# Side-chain changes in a minibinder against Rhizobium immunity protein 42

Target (immunity protein 42 of a polymorphic toxin system, possibly a single domain): MIFGNKEHFAIESGVSKFLKSKNQMAIGFFNIYINSFQYGVRKEDASILGSSYYEVKNRIKDTGKHGFSKLLSAAEIIHIFQYESYGIGSRVDDLIAHQDGKLLQEIIDNKIVWAPDGDAAFDDGGHVFQIDEGKMVRIIGFINDIPAKNTSEIRIEAVKFYKILQDWSDFFYKDWDRNH

Starting binder (94 residues): MKTLKLKKKDLKEAEKILAEGKMGERLERILKQLKKRDTKKQRRKYIMYRLRKAGEQYKKFGPPPTKKEQKENLKEAKEILKEYGVDLDEPDKD

In silico complex, binder last:
Amino acid sequence: MIFGNKEHFAIESGVSKFLKSKNQMAIGFFNIYINSFQYGVRKEDASILGSSYYEVKNRIKDTGKHGFSKLLSAAEIIHIFQYESYGIGSRVDDLIAHQDGKLLQEIIDNKIVWAPDGDAAFDDGGHVFQIDEGKMVRIIGFINDIPAKNTSEIRIEAVKFYKILQDWSDFFYKDWDRNH
Amino acid sequence: MKTLKLKKKDLKEAEKILAEGKMGERLERILKQLKKRDTKKQRRKYIMYRLRKAGEQYKKFGPPPTKKEQKENLKEAKEILKEYGVDLDEPDKD
């Protein structure tokens, strides 16, 4: 089931088995599309979809709060995150400016990391960052490799972005409610 | 190439995480990314980050395991980790 436009921004989920637990909800896959690039494991048993569902619900609840104080390129944000969180990359003067951890702490505090953030649906290394920019939302996707691969980026109207999330979450919940 | 061992503190944390949540095939997917890290430090940082995040998710959404299940979870996880060059039997003494 697809919500949005795969060539721009979309969410896709597939259910292989519904579960009775409201916390777990289903077994299946959850994919995010940015500029036709797919992020997330495409397998029948990729994840427990309750984790994807509640992450989306939380992102909607915090609409507008996923901001970032600096205007940085996708490559710069990815570099900060990979170095600080995974120890990937080398120390350089620009990276020294990030060593005090303030920018990483902001990424964490504002919940800019949508994926993987522990969600099994993204265990293949897919990463998706969301940055609220007022009337627009900036979405960055990449595969966590050395260097990062399949990096994509788009800006989408905030109203349209959050409607896609809301429509998916409403559909998924109703689908679960009918079939568990 | 060389078997990766964790520092004592991280090893204790990893064992707790792996016992308290059944990882299964998920652990293999996580570990396939480990070989793309060049240094011991990068590999340790990667695996601990992914385990912590997976453990947090499991506490929210998975059923709490029994003591028997915890032993089985840890045993299975250690075998999978060993296949990917990560040894949890003893800490790195460096």

The target site consisted largely of loops, including an acidic stretch (D117, D119, D123, D124), flanked by Y86, I88, D145 and I146 and by a patch around N23, I48 and S51. The binder faced it with helices 2 and 3. All structures and outcomes here were computed, not measured. Each mutant was made from, and compared with, the best design so far, called the template.

## 1. L11V/R37I

The modelled interface improved with L11V/R37I, which became the template. Binder position 11, in helix 1, had no stable target contact in either form. In the binder's loop, R37 had only grazed target I88, N144 and I146, whereas I37 settled against I88. A nonpolar side chain plausibly suited this neighbour better, although the changes were not tested separately.

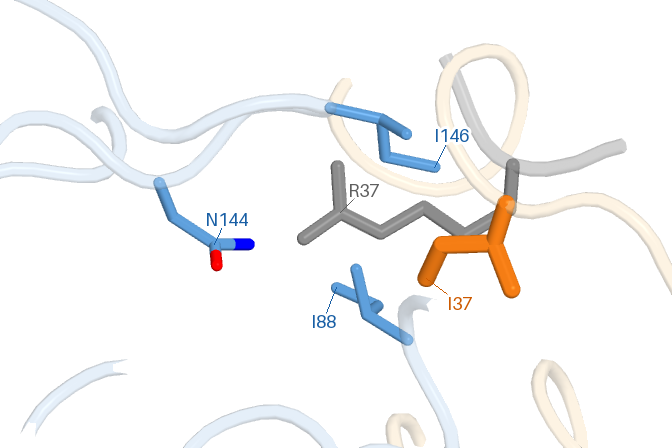
R37I near target I88, N144 and I146, with the old side chain gray, the new one orange and target residues blue. Dashes in these pictures mark polar contacts in a single prediction; the discussion ignores those that don't recur across predictions.

## 2. L81A

L81A improved the modelled interface and was carried forward. Neither side chain at this helix 4 position made steady contact with the target. Binder R29 gained a salt bridge to target D45, while binder K36 lost its bridge to D145. Any benefit was presumably indirect.

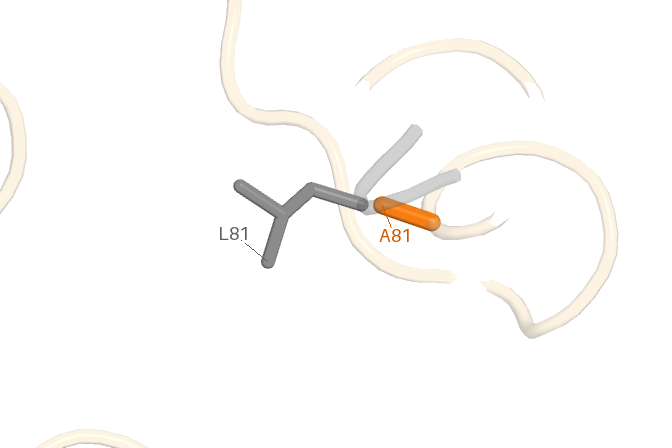
L81A, with no target residue close enough to be drawn.

## 3. D38H/K45A

With D38H/K45A, the modelled interface deteriorated sharply. Binder loop residue D38 had rested against target I146, a contact histidine did not keep. In helix 3, K45 had hydrogen-bonded to the target's E84 backbone and lain against Y86, which alanine scarcely reached. Either loss could have contributed.

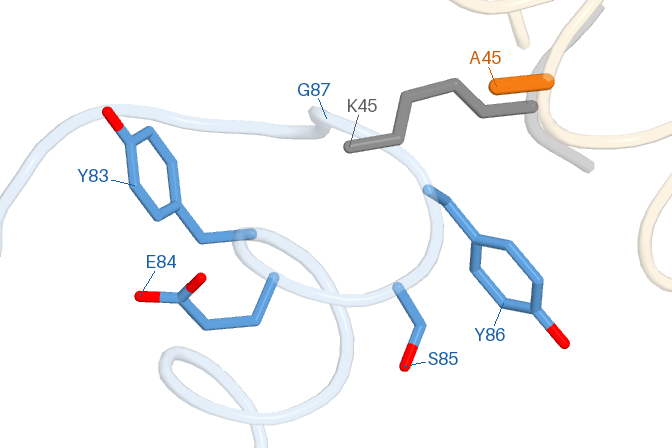
K45A beside target E84, S85, Y86 and G87.

## 4. A54N

The modelled interface deteriorated with A54N, in helix 3. Alanine had brushed target G118, and asparagine merely brushed A120. Binder R26 and R50 lost hydrogen bonds to the backbone of target G118 and F122, respectively. The larger side chain may have unsettled its neighbours, despite new salt bridges elsewhere.

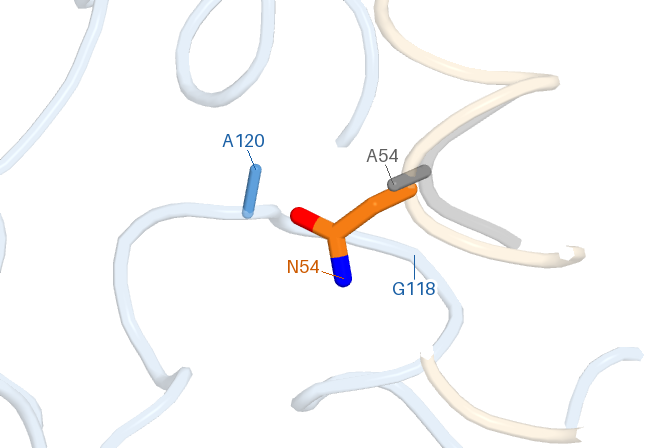
A54N near target G118 and A120.

## 5. Q42M

Q42M caused a large deterioration of the modelled interface. In binder helix 3, Q42 had hydrogen-bonded to the target's G87 backbone and contacted G87 and I88. Methionine retained only the G87 packing. It is similar in size but has no amide, suggesting that polar character mattered beside this exposed backbone.

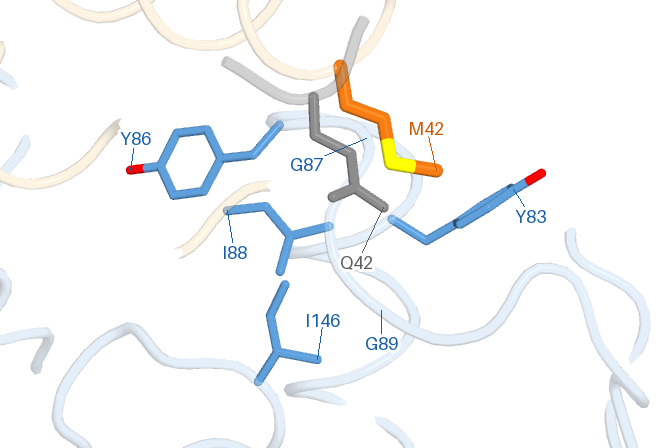
Q42M near target Y86, G87 and I88.

## 6. Q42F/K53L

For Q42F/K53L, the modelled interface deteriorated greatly. Binder F42 reached target Y86, I88 and I146 but gave up the G87 hydrogen bond. Further along helix 3, L53 touched target P116 in place of the lysine's salt bridge to D117. The new nonpolar contacts apparently did not make up for the polar ones.

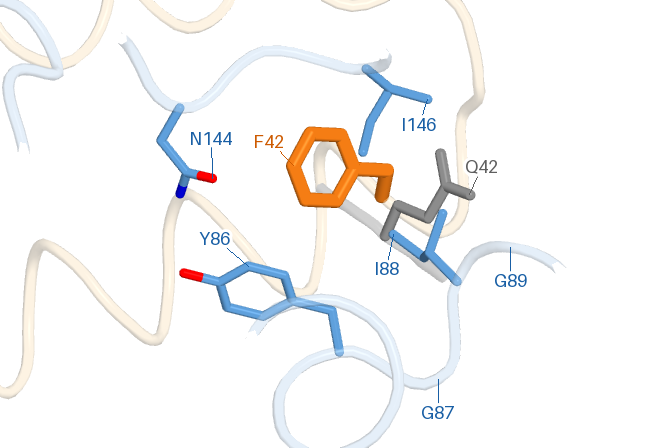
Q42F among target Y86, G87, I88 and I146.

## 7. R50A

R50A made the modelled interface deteriorate severely, and the binder could no longer be placed with confidence. From helix 3, R50 had contacted target P116, hydrogen-bonded to the F122 backbone and paired with D123. Alanine offers neither the reach nor the charge, so this arginine probably served as an anchor in the acidic loop.

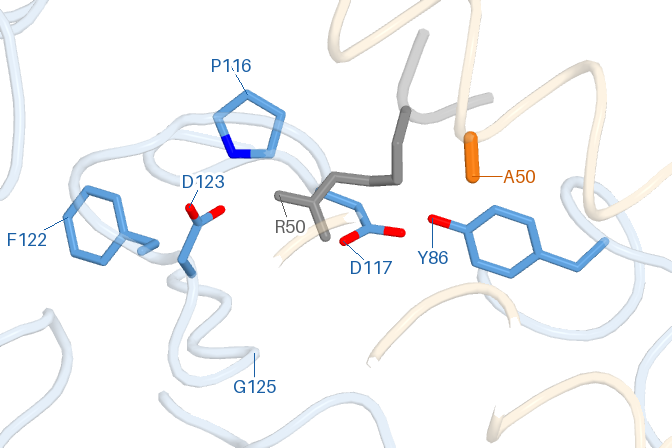
R50A facing target P116, F122 and D123.

## 8. I37L/Q42W

The modelled interface deteriorated substantially with I37L/Q42W. Binder L37 leaned on target I88, whereas I37 in this template only skimmed N144 and I146. Binder W42 lay against target Y86 and G87 without the glutamine's hydrogen bond. The result fitted the earlier replacements of Q42, though the leucine's share was unresolved.

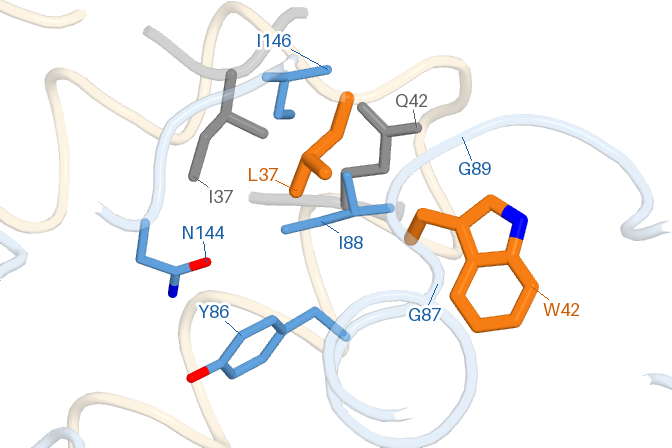
Q42W and I37L near target Y86, G87, I88 and I146.

## 9. Q33R/Q42R

A marked deterioration of the modelled interface followed Q33R/Q42R. In binder helix 2, R33 preserved the glutamine's contacts with target D124 and G125 and added a salt bridge to D145. Binder R42 kept target I88 but lost G87, and binder K36 came near the like-charged target K149. These drawbacks may have outweighed the new bridge.

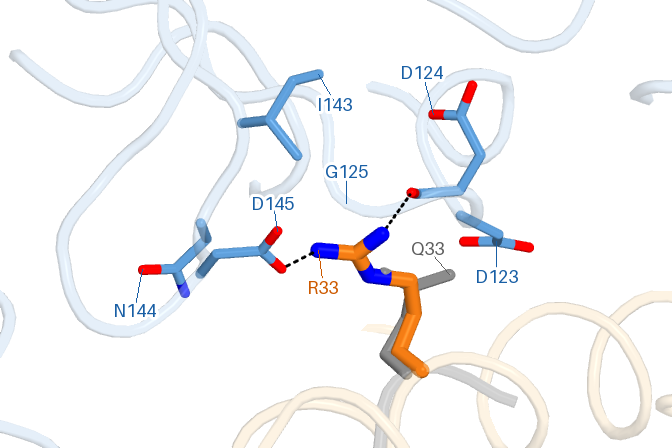
Q33R near target D124, G125 and D145.

## 10. Q33S/K45H

Q33S/K45H led the modelled interface to deteriorate. Binder S33 still touched target D124 but lost the hydrogen bond to its backbone and the contact with G125. Binder H45 stayed against target Y86 without bonding to the E84 backbone. Both shorter side chains probably lacked the necessary reach.

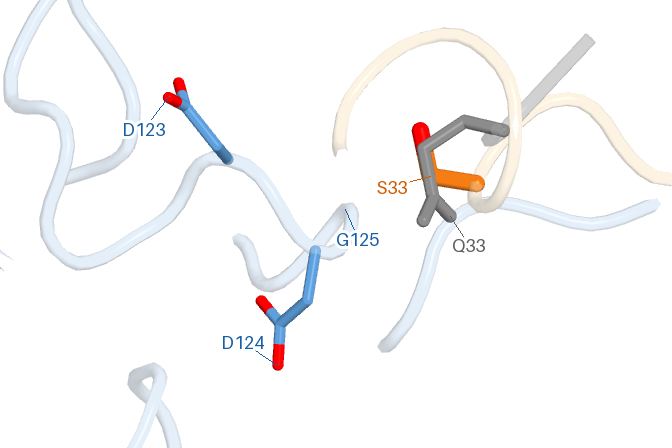
Q33S beside target D123, D124 and G125.

## 11. Y46M/G62F

The modelled interface improved with Y46M/G62F, and both changes entered the template. In binder helix 3, M46 kept the tyrosine's contact with target Y86 and added I146. In the loop after that helix, G62 had hardly touched target N23, whereas F62 rested on I48. Either added hydrophobic contact could explain the gain.

Binder Q33 also exchanged its hydrogen bond with target D124 for one with D145. Binder Q42 lost its bond to target G87, so that bond was not indispensable and may not fully explain the earlier preference for glutamine.

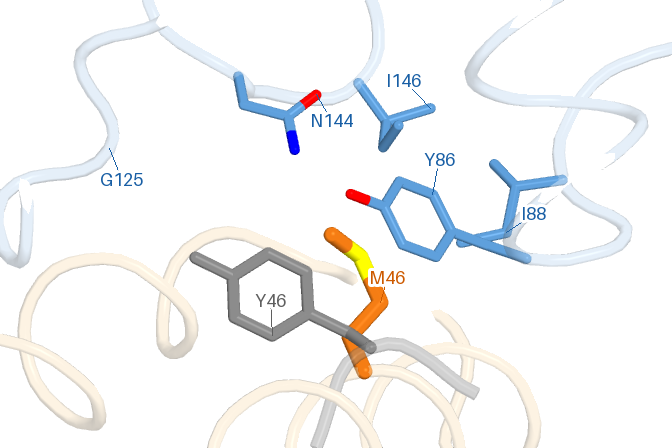
Y46M near target Y86, I88 and I146.

## 12. R50N/Q57H

With R50N/Q57H, the modelled interface deteriorated steeply. Binder R50 had paired with target D117 and bonded to the D123 backbone, while N50 made no lasting contact. In helix 3, H57 kept the glutamine's hydrogen bond to target S51 but not those to D119 and A120. As with R50A, losing the long cation was a likely cause, though H57 may have contributed.

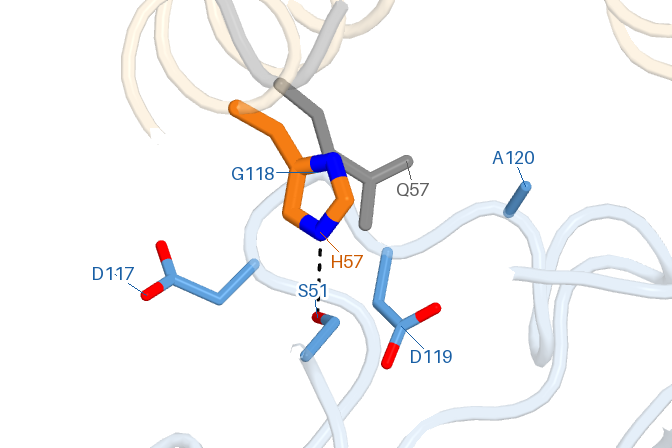
Q57H near target S51, G118, D119 and A120.

## 13. R26K/Q33D

R26K/Q33D brought a severe deterioration of the modelled interface, leaving no reliable binding orientation. In binder helix 2, R26 had bonded to the target's G118 backbone, contacted A120 and paired with D123. Lysine offers fewer hydrogen-bond donors. Binder D33 would put a negative charge beside target D124 and D145, where glutamine had fitted, so repulsion was also plausible.

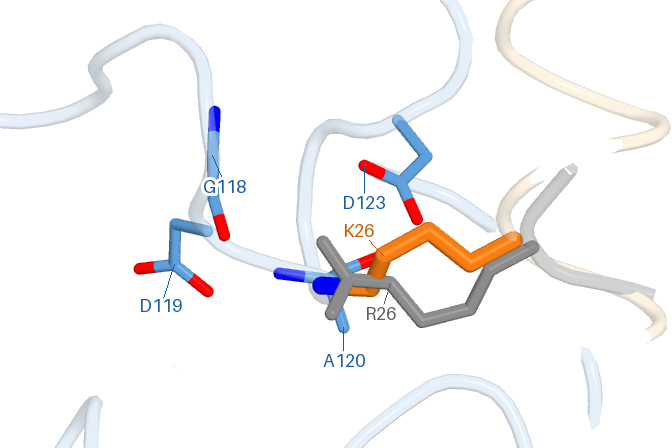
R26K near target G118, A120 and D123, with the mutant laid onto the template's pose.

## 14. F61L

The modelled interface deteriorated considerably with F61L, at the end of binder helix 3. Phenylalanine had covered target N23, G50 and S51. Leucine shifted to I48, keeping the main-chain hydrogen bond to target Q24, and binder R50 lost its salt bridge to D117. The flat ring probably helped seat the helix.

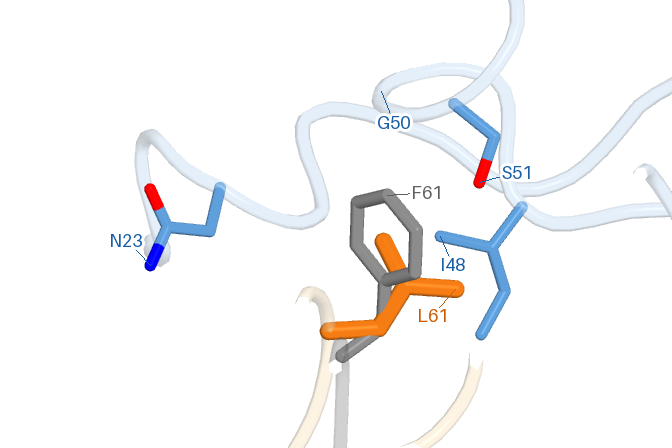
F61L among target N23, I48, G50 and S51.

## 15. R26K/K45R

For R26K/K45R, the modelled interface deteriorated sharply. Binder K26 retained the links to target G118 and D123 but lost the packing against A120 and D123. Binder R45 bonded to the backbone of target E84, S85 and Y86, where lysine now only grazed Y86. Binder R29 lost target V41 and D45. Positive charge alone may not suffice at position 26, although R26K was never tested by itself.

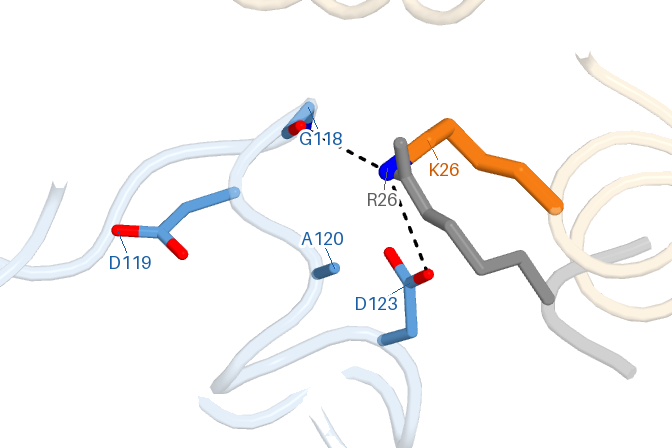
R26K beside target G118, A120 and D123.

## 16. Q33R/F61M

Q33R/F61M produced a large deterioration of the modelled interface. Binder R33 formed a salt bridge with target D145 and bonded to the D124 backbone, but lost G125 and N144. Binder M61 touched target Q24, I48 and G50, giving up the ring's contacts with N23 and S51. This echoed F61L, without excluding a cost from R33.

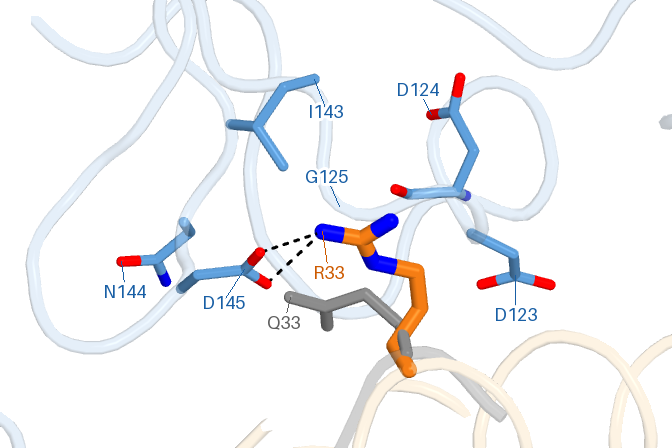
Q33R near target D124, G125, N144 and D145.

## The final design and what the target favors

The best design was mutant 11, carrying L11V/R37I/Y46M/G62F/L81A. Its modelled interface was confidently predicted and greatly improved over the start.

Final binder: MKTLKLKKKDVKEAEKILAEGKMGERLERILKQLKKIDTKKQRRKMIMYRLRKAGEQYKKFFPPPTKKEQKENLKEAKEIAKEYGVDLDEPDKD

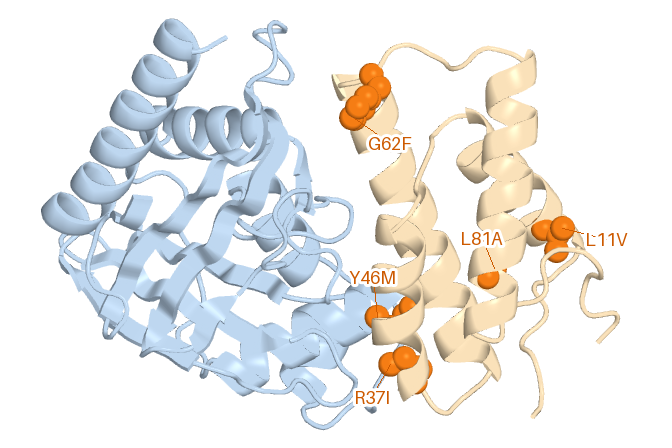
The final complex, with the target pale blue, the binder pale orange and side chains that differ from the start as orange spheres.

The predictions favor long cationic side chains against the target's acidic loop: binder R50 most clearly, and probably R26, with R29 bridging to target D45. They favor glutamine at binder position 42 and, on evidence from paired changes only, at 33 and 57. Around this polar centre, they favor an aromatic ring at binder 61 over target N23, G50 and S51, and nonpolar residues at 37, 46 and 62 against target I146, Y86 and I48.

The predictions argue against shortening binder R50, replacing Q42 with hydrophobic or bulky residues, or making F61 aliphatic. Asparagine at binder 54 and, less certainly, an acid at 33 are also disfavored. Extra salt bridges or hydrogen bonds did not reliably improve the modelled interface when established contacts were lost.